# An antibody Fv against a shark V-set domain

The surface this antibody covers is a stretch of β-strands and adjoining loops, where exposed aromatic rings lie among acidic, basic and small polar side chains. It belongs to an immunoglobulin V-set domain-containing protein from the carpet sharks (Orectolobiformes). All structures and binding effects here are computed, and none has been tested by experiment.

Target sequence: MAAGTALILNHLLLLLWIDQLQALSSKTLLMTGVRGGGVTFPGGPKRNPDSIEWTFRRTAGGDSTNICNWYRNNAVDCTAAYGRRVRLHLNGSLTIQDLRIADSGWYHITIVYGWFDFYKKNIRLQIRGE

Starting Fv: VH: QVQLQESGPGLVAPSQSLSITCTVSGFSVSKNGFNWVRQPPGKGLEWLGMISPKGRTLYNSALKSRLSISKDNSKSQVFLKMNSLHTDDTARYYCARDTIFYMDYWGQGTTLTVSS VL: DIVLTQSPASLSASVGETVTITCRASGNVFIRLAWYQQKQGKSPQLLVYYARNLADGVPSRFSGSGSGTQYSLKINSLQPDDFGSYYCQHGSEYYATFGGGTKLEIK

This is the structural model for those sequences.
Amino acid sequence: MAAGTALILNHLLLLLWIDQLQALSSKTLLMTGVRGGGVTFPGGPKRNPDSIEWTFRRTAGGDSTNICNWYRNNAVDCTAAYGRRVRLHLNGSLTIQDLRIADSGWYHITIVYGWFDFYKKNIRLQIRGE
Amino acid sequence: QVQLQESGPGLVAPSQSLSITCTVSGFSVSKNGFNWVRQPPGKGLEWLGMISPKGRTLYNSALKSRLSISKDNSKSQVFLKMNSLHTDDTARYYCARDTIFYMDYWGQGTTLTVSS
Amino acid sequence: DIVLTQSPASLSASVGETVTITCRASGNVFIRLAWYQQKQGKSPQLLVYYARNLADGVPSRFSGSGSGTQYSLKINSLQPDDFGSYYCQHGSEYYATFGGGTKLEIK
């Protein structure tokens, strides 16, 4: 019994470590845009989400701010700071128009489909003049 | 009608274990998540943990080593077990239906007193 | 883990008054914040979910607001049935946590 318990615990620890490695291997999508143009960030898998949240960070370790959120049985809610420049689509994709240099930074999406069923993605956007 | 009803031992000695049952009616245990929350006398609410529809669990990190949440879909029951009880575990214990990040239906709660 | 700090801890008010209870999060909770009412001797009941959506059957004199780290519950025209304790709550894919509560008493 003790030897079997130790083997099960070691296996569980390995599975937890594999999960951590998969989370750490999440790839940041690099995107570029041109000032005055537009960009559309990809959404998640085609499934019925419970919630969709987009956030922005000017620096990788800085504070995050909301861009657009959607929760089941609710309207899309986008921060006034983007005004009419931003649109959240049904699949979770996000369009930003009239791009500015200050829109450069890190964008994060979280989509919840259910308990323990999430989609997360990081996007680094760089806006160039022209 | 939708109901959650907790039942437990009422009084338990220190160092012993607690087992509380939440009996659910009016909706499916297999398709819903459940939270356990406790409230010491005169104090606030403390989240203990949750179980998902598929049986995955999350626990309050401070209590994780002493907690186990399980369920029996066919009996429409959700279970809370807590080991190594202290007098500080005296509280009213609630089960509540989880609707992804909030709790829309609560049981009446059952009181546990831990005393020698 | 996110810590929720409610203020005030207790509040006295008269029927007909308007009161505001606040909940400050130690980090951005992305409007994943709920409010619960607990009347004396009763179970908590959901009032507000996702920061501002009223649960079914909750009177429109209750309203939630806020974003980021600052959230509020406002009760217009207090009724006798509104006295009790109020809790904010955050939930994520990792845990749930409650604020310390606000006791609303009749003056």
């Amino acid at each position: 019994m003790a030897a079997g318990t130790a083997l099960i615990l070691n296996h569980l620890l390995l599975l937890l470590w594999i999960d951590q490695l998969q989370a750490l291997s999440s790839k940041t999508l690099l995107m570029t845009g041109v000032r005055g143009g537009g960009v559309t960030f990809p959404g998640g898998p085609k499934r019925n989400p419970d919630s969709i949240e987009w956030t922005f960070r000017r620096t990788a370790g800085g504070d995050s701010t909301n861009i657009c959120n959607w929760y089941r049985n609710n309207a899309v809610d986008c921060t006034a700071a983007y005004g009419r420049r931003v649109r959240l689509h049904l699949n979770g994709s996000l369009t930003i128009q009239d791009l500015r240099i200050a829109d450069s930074g890190w964008y994060h999406i979280t989509i919840v489909y259910g308990w323990f069923d999430f989609y997360k993605k990081n996007i680094r956007l760089q806006i160039r003049g022209e | 009608q939708v109901q959650l009803q907790e039942s437990g031992p009422g009084l338990v000695a220190p160092s012993q274990s607690l087992s509380i049952t939440c009996t659910v009616s009016g909706f499916s245990v297999s398709k819903n998540g459940f939270n356990w929350v406790r409230q010491p006398p005169g104090k606030g609410l403390e989240w203990l943990g949750m179980i998902s529809p598929k049986g995955r669990t999350l626990y309050n990190s401070a209590l994780k080593s002493r907690l186990s949440i399980s369920k029996d879909n066919s009996k429409s029951q959700v279970f809370l077990k807590m080991n190594s009880l202290h007098t500080d575990d005296t509280a009213r214990y609630y089960c509540a239906r989880d609707t992804i990040f909030y709790m829309d239906y609560w049981g009446q709660g059952t009181t546990l007193t831990v005393s020698s | 883990d996110i810590v929720l700090t409610q203020s005030p801890a207790s509040l006295s008010a008269s029927v007909g008054e308007t009161v505001t209870i606040t909940c400050r999060a130690s980090g951005n909770v992305f409007i994943r914040l709920a409010w619960y009412q607990q009347k004396q001797g009763k179970s908590p009941q959901l009032l507000v979910y996702y920061a501002r959506n009223l649960a079914d059957g909750v009177p429109s004199r209750f309203s939630g607001s806020g974003s980021g780290t600052q959230y509020s519950l406002k009760i217009n025209s207090l009724q006798p049935d509104d006295f009790g304790s109020y809790y904010c709550q955050h939930g994520s894919e990792y845990y749930a946590t409650f604020g310390g509560g606000t006791k609303l008493e009749i003056k």

Numbering is sequential along each chain, and antibody residues are marked VH or VL. At the start, VH CDR-H2 and CDR-H3 gather around target Trp115 and Phe116. The VL loops meet target Tyr71 and form salt bridges with target Glu53, Asp77 and Lys120. Each mutant is compared with the baseline, the best design up to that point.

## VH Gly33→Phe, VL Tyr50→Trp and VL Glu93→Asp

Predicted affinity falls with these three changes, and the mutant has no reliable pose. In the baseline, VH Gly33 grazes target Trp115, VL Tyr50 hydrogen-bonds to target Asp50 and rests on Tyr71, and VL Glu93 pairs with target Lys120. Larger rings may crowd the interface, or the shorter acid may reach less well; the effects cannot be separated.

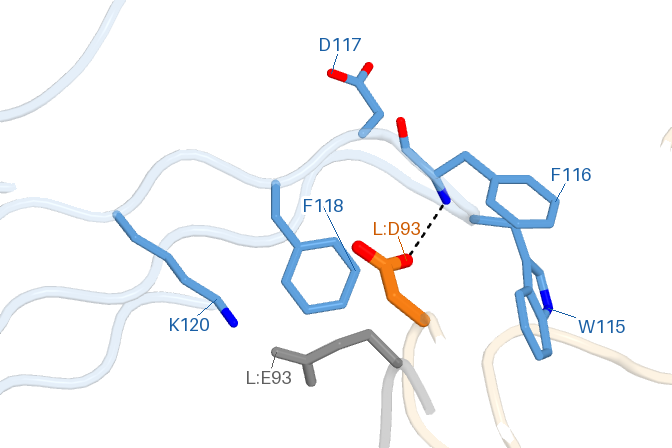
VL Glu93→Asp near target Phe118 and Lys120, with the old side chain gray, the new one orange and target residues blue. In every panel, a dashed line is a polar contact in that particular model; a bond that most other predictions lack is treated as absent in the text.

## VH Arg56→Ala and VH Asp98→Lys

This pair lowers predicted affinity and leaves the binding mode uncertain. VH Arg56 packs against target Phe116 in the baseline, while VH Asp98 touches and hydrogen-bonds to target Trp115. Alanine offers less packing surface, and lysine cannot accept a hydrogen bond through its side chain, so either could contribute.

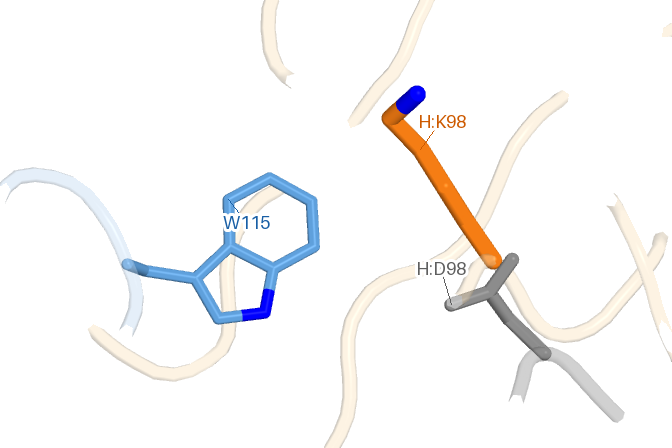
VH Asp98→Lys beside target Trp115.

## VL Val29→Ile

Predicted affinity rises with this CDR-L1 change, which enters the baseline. Neither side chain makes a lasting contact with the target, but neighboring VL Phe30 gains packing against target Glu53. The extra carbon may act indirectly, by adjusting how the loop sits.

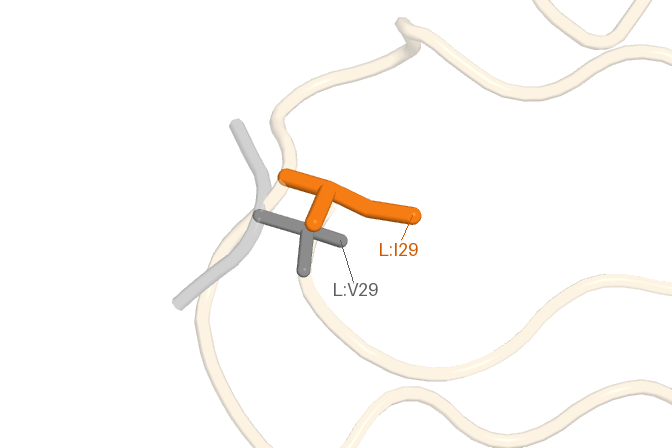
VL Val29→Ile, with no target residue close enough to be drawn.

## VL Tyr49→Gly

Glycine at this framework position makes predicted affinity fall sharply, and no convincing pose emerges. The tyrosine only brushes target Asn73, too little to explain the loss. Its ring may instead support the adjacent binding loops.

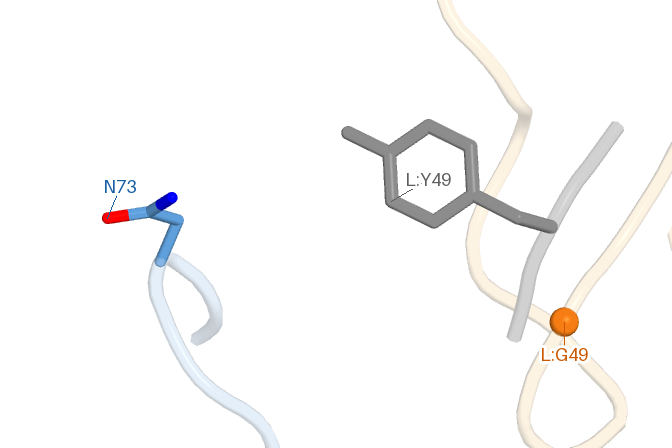
VL Tyr49→Gly near target Asn73.

## VH Gly33→Ala and VH Arg56→Gln

Together these raise predicted affinity, and both are carried forward. VH Ala33 packs on target Trp115, which glycine scarcely reached, and VH Gln56 keeps the contact with target Phe116 without arginine's charge. VH Asp98 stops packing on the tryptophan but retains its hydrogen bond. A methyl group plausibly fills a small gap, although neither change is tested alone.

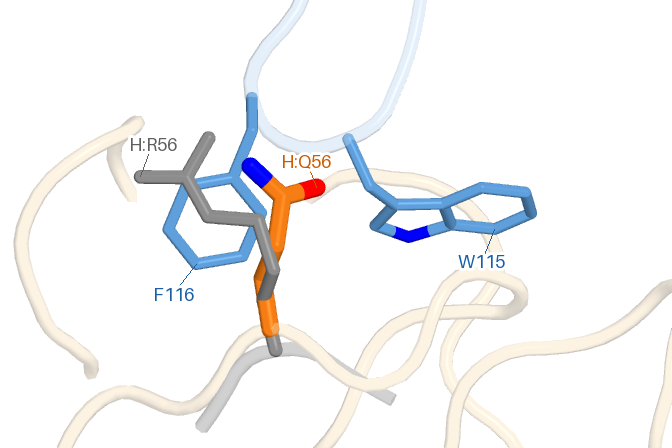
VH Arg56→Gln beside target Trp115 and Phe116.

## VH Tyr102→Gly and VL Phe30→Asp

The predicted affinity of this mutant falls steeply, and its placement is unresolved. In the baseline, VH Tyr102 hydrogen-bonds to target Arg72, and VL Phe30 lies across target Glu53, Thr55, Asn66 and Tyr71. Both rings are removed, and a carboxylate near target Glu53 may add repulsion.

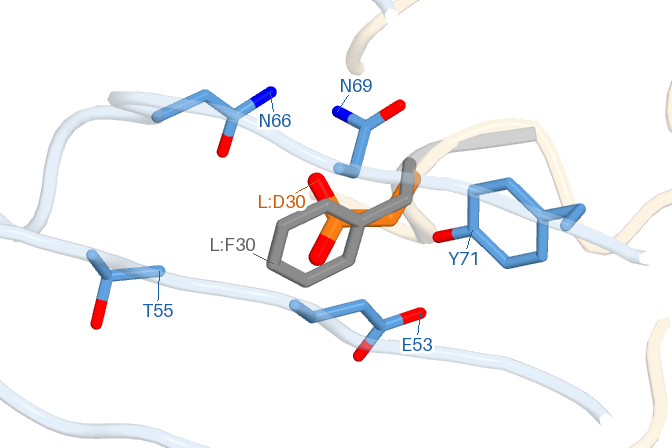
VL Phe30→Asp near target Glu53, Thr55 and Tyr71, with the mutant laid onto the earlier design's pose.

## VH Ile100→Leu

With leucine at this CDR-H3 position, predicted affinity falls. It keeps isoleucine's packing on target Asp50 and Trp115 and also reaches target Val112 and Gly114, so the contacts do not explain the result. The β-branched isoleucine may suit the loop's shape better.

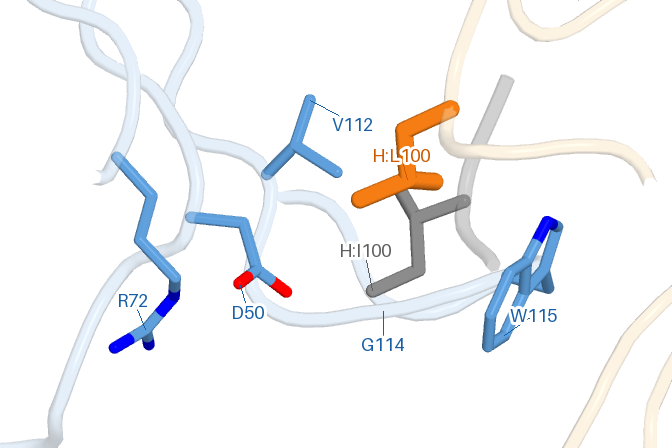
VH Ile100→Leu among target Asp50, Val112, Gly114 and Trp115.

## VL Phe30→Thr and VL Glu93→Tyr

These two changes bring a fall in predicted affinity. VL Thr30 hydrogen-bonds to target Tyr71 but gives up phenylalanine's broad packing. VL Tyr93 keeps contact with target Phe118 and adds Thr110 and Val112, while losing the salt bridge to Lys120. The new contacts apparently fail to repay those surrendered.

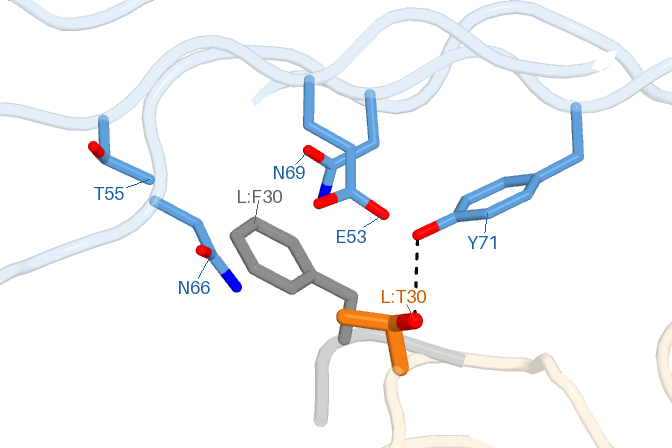
VL Phe30→Thr near target Glu53, Thr55, Asn66 and Tyr71.

## VH Asp98→Thr and VL Arg32→Lys

Predicted affinity holds about level for this pair, and the baseline stays. VL Lys32 preserves arginine's salt bridge to target Glu53 and its packing on Tyr71, suggesting that either cation serves. VH Thr98 trades the hydrogen bond to target Trp115 for packing. Nearby, VH Phe101 shifts from target Val112 to Ser51, and VH Met50 and VH Ile100 lose some contact.

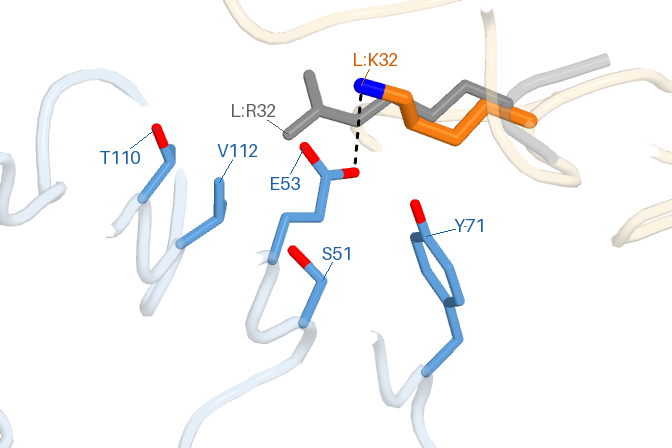
VL Arg32→Lys beside target Glu53 and Tyr71.

## VH Ile100→Gly, VL Phe30→Leu and VL Ile31→Phe

A large fall in predicted affinity follows these changes, with no dependable model of the complex. Glycine removes the VH side chain that packs on target Asp50 and Trp115, and may loosen CDR-H3. Both altered VL residues touch target Tyr71 in the baseline, so separate parts of the interface are disturbed at once.

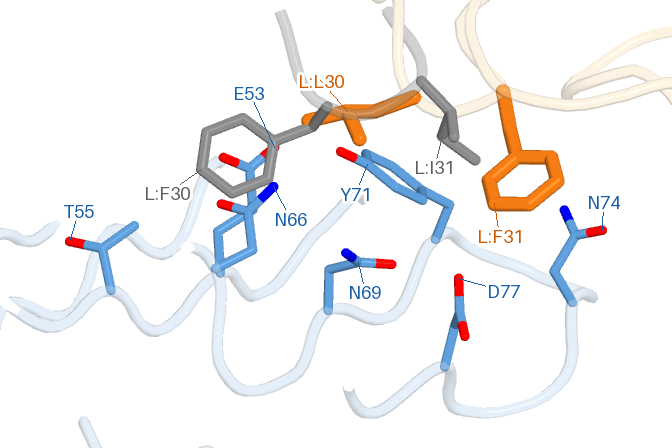
VL Phe30→Leu and VL Ile31→Phe near target Glu53, Asn69 and Tyr71.

## VH Thr57→Phe and VL Tyr50→Glu

Here predicted affinity falls a long way, and the mutant cannot be placed with confidence. VH Thr57 makes only glancing contact with target Phe116. VL Tyr50 is more engaged, hydrogen-bonding to target Asp50 and Arg72 and packing on Tyr71 and Arg72. Glutamate lacks the ring and could repel target Asp50, making it the likelier cause, though this is not isolated.

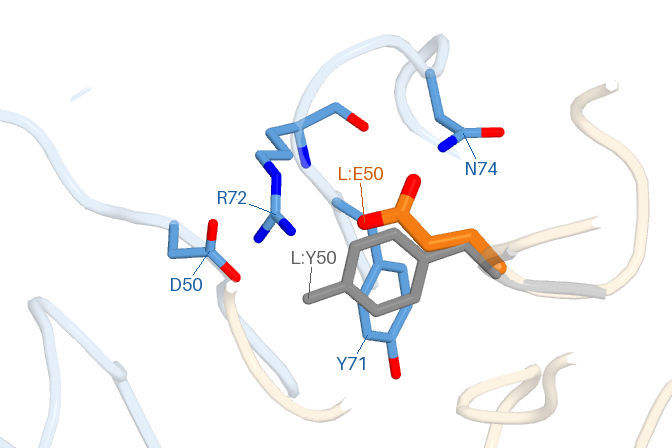
VL Tyr50→Glu near target Asp50, Tyr71 and Arg72, with the mutant laid onto the earlier design's pose.

## VH Gln56→Val and VL Phe30→Leu

This combination makes predicted affinity fall markedly. VH Val56 still packs on target Phe116, but VH Met50 no longer does, while VH Asp98 regains packing on target Trp115. VL Leu30 keeps target Glu53, Thr55 and Asn66 and loses Tyr71 without a new partner. These modest shifts do not fully explain so large a loss.

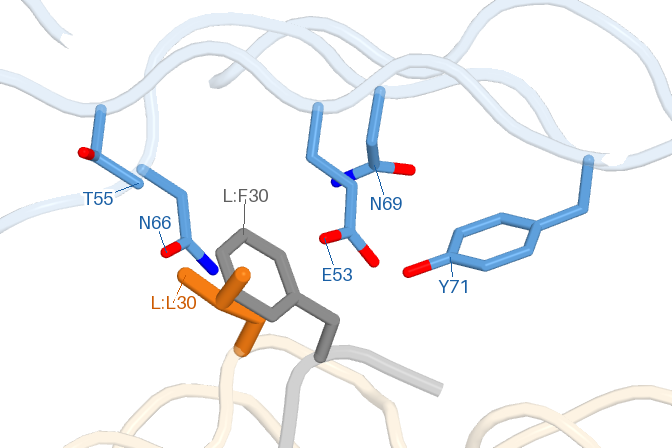
VL Phe30→Leu beside target Glu53, Thr55, Asn66 and Tyr71.

## VL Phe30→Lys, VL Ile31→Pro and VL Arg52→Lys

Predicted affinity rises for this trio, which becomes the baseline. VL Lys30 leaves target Asn66 and Tyr71, still packs on Glu53 and Thr55, and hydrogen-bonds to Thr110. VL Pro31 meets target Asn69 instead of Tyr71. VL Lys52 forms a salt bridge with target Asp77, which arginine only grazes in the preceding baseline.

Target Tyr71 now receives hydrogen bonds from the backbone of VH Thr99 and VH Ile100, and packing from VH Tyr102. Added positive charge on an acidic patch and closer engagement of CDR-H3 may both help, but no single change can take the credit.

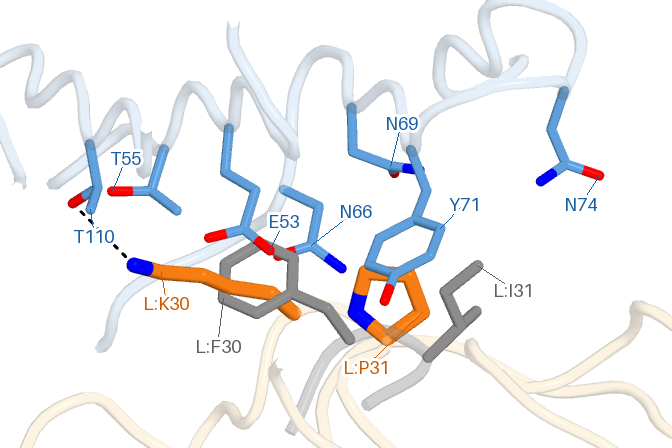
VL Phe30→Lys and VL Ile31→Pro near target Glu53, Thr55, Asn69, Tyr71 and Thr110.

## VH Lys54→Asp and VH Leu58→Ala

These CDR-H2 changes cause a steep fall in predicted affinity. VH position 54 has no stable target contact with either residue. VH Ala58 still touches target Phe116, with less surface than leucine, and VH Ser52 loses that contact. VL Pro31 picks up target Tyr71, but the CDR-H3 backbone bonds to it disappear, suggesting that the whole Fv shifts.

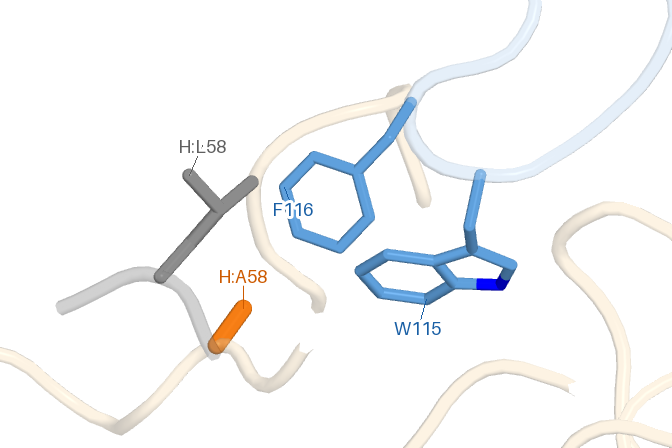
VH Leu58→Ala beside target Trp115 and Phe116.

## VH Lys54→Asp, VH Leu58→Ala and VL Asn53→Ser

With serine added to the same VH pair, predicted affinity again falls far below the baseline. VL Ser53 hydrogen-bonds to target Asn74, which asparagine hardly reaches. However, target Tyr71 loses its CDR-H3 backbone bonds and its packing with VH Tyr102. A peripheral hydrogen bond seems unable to offset the VH changes.

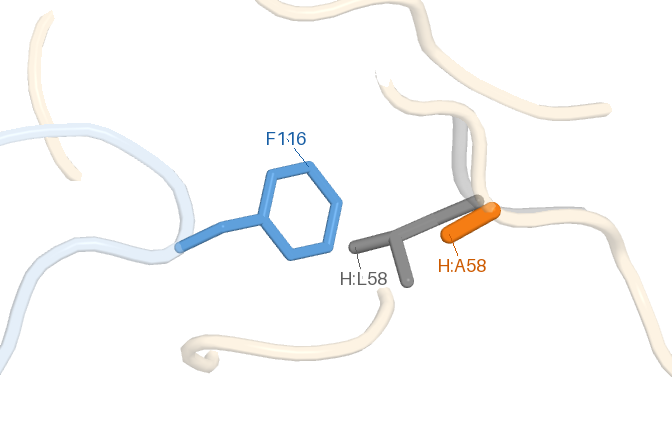
VH Leu58→Ala beside target Phe116, with the old binder laid onto the new pose.

## The resulting design and the target's preferences

The best design carries VH Gly33→Ala and Arg56→Gln with VL Val29→Ile, Phe30→Lys, Ile31→Pro and Arg52→Lys. Its predicted affinity is far above that of the starting Fv, and its interface is modeled with confidence.

Final Fv: VH: QVQLQESGPGLVAPSQSLSITCTVSGFSVSKNAFNWVRQPPGKGLEWLGMISPKGQTLYNSALKSRLSISKDNSKSQVFLKMNSLHTDDTARYYCARDTIFYMDYWGQGTTLTVSS VL: DIVLTQSPASLSASVGETVTITCRASGNIKPRLAWYQQKQGKSPQLLVYYAKNLADGVPSRFSGSGSGTQYSLKINSLQPDDFGSYYCQHGSEYYATFGGGTKLEIK

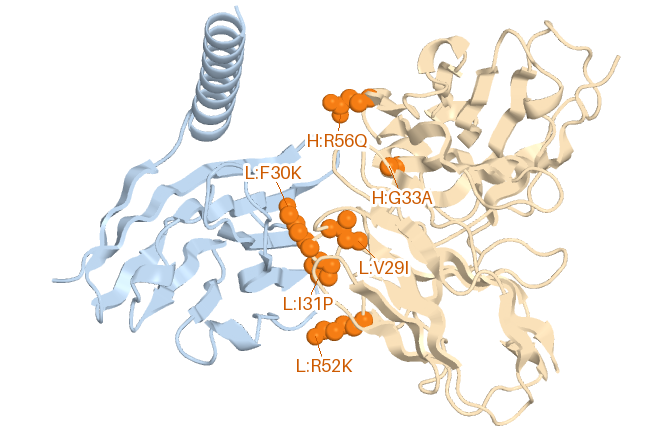
The final complex, with the target pale blue, the binder pale orange and side chains that differ from the start as orange spheres.

The predictions favor close packing around target Trp115 and Phe116, with a small alanine at VH 33, glutamine at VH 56, leucine at VH 58 and isoleucine at VH 100. Target Tyr71 is held by the CDR-H3 backbone and by aromatic rings at VH 101 and 102 and VL 49 and 50. Elsewhere they favor complementary charge: lysine at VL 30 and either cation at VL 32 by target Glu53, lysine at VL 52 for target Asp77, and glutamate at VL 93 for target Lys120. Isoleucine at VL 29 and proline at VL 31 probably help shape CDR-L1.

The predictions disfavor cutting large side chains back to glycine, placing acids near target Asp50 or Glu53, and pairing aspartate at VH 54 with alanine at VH 58. Most of these preferences come from combined changes, so they are firmer as patterns than as rules for single residues.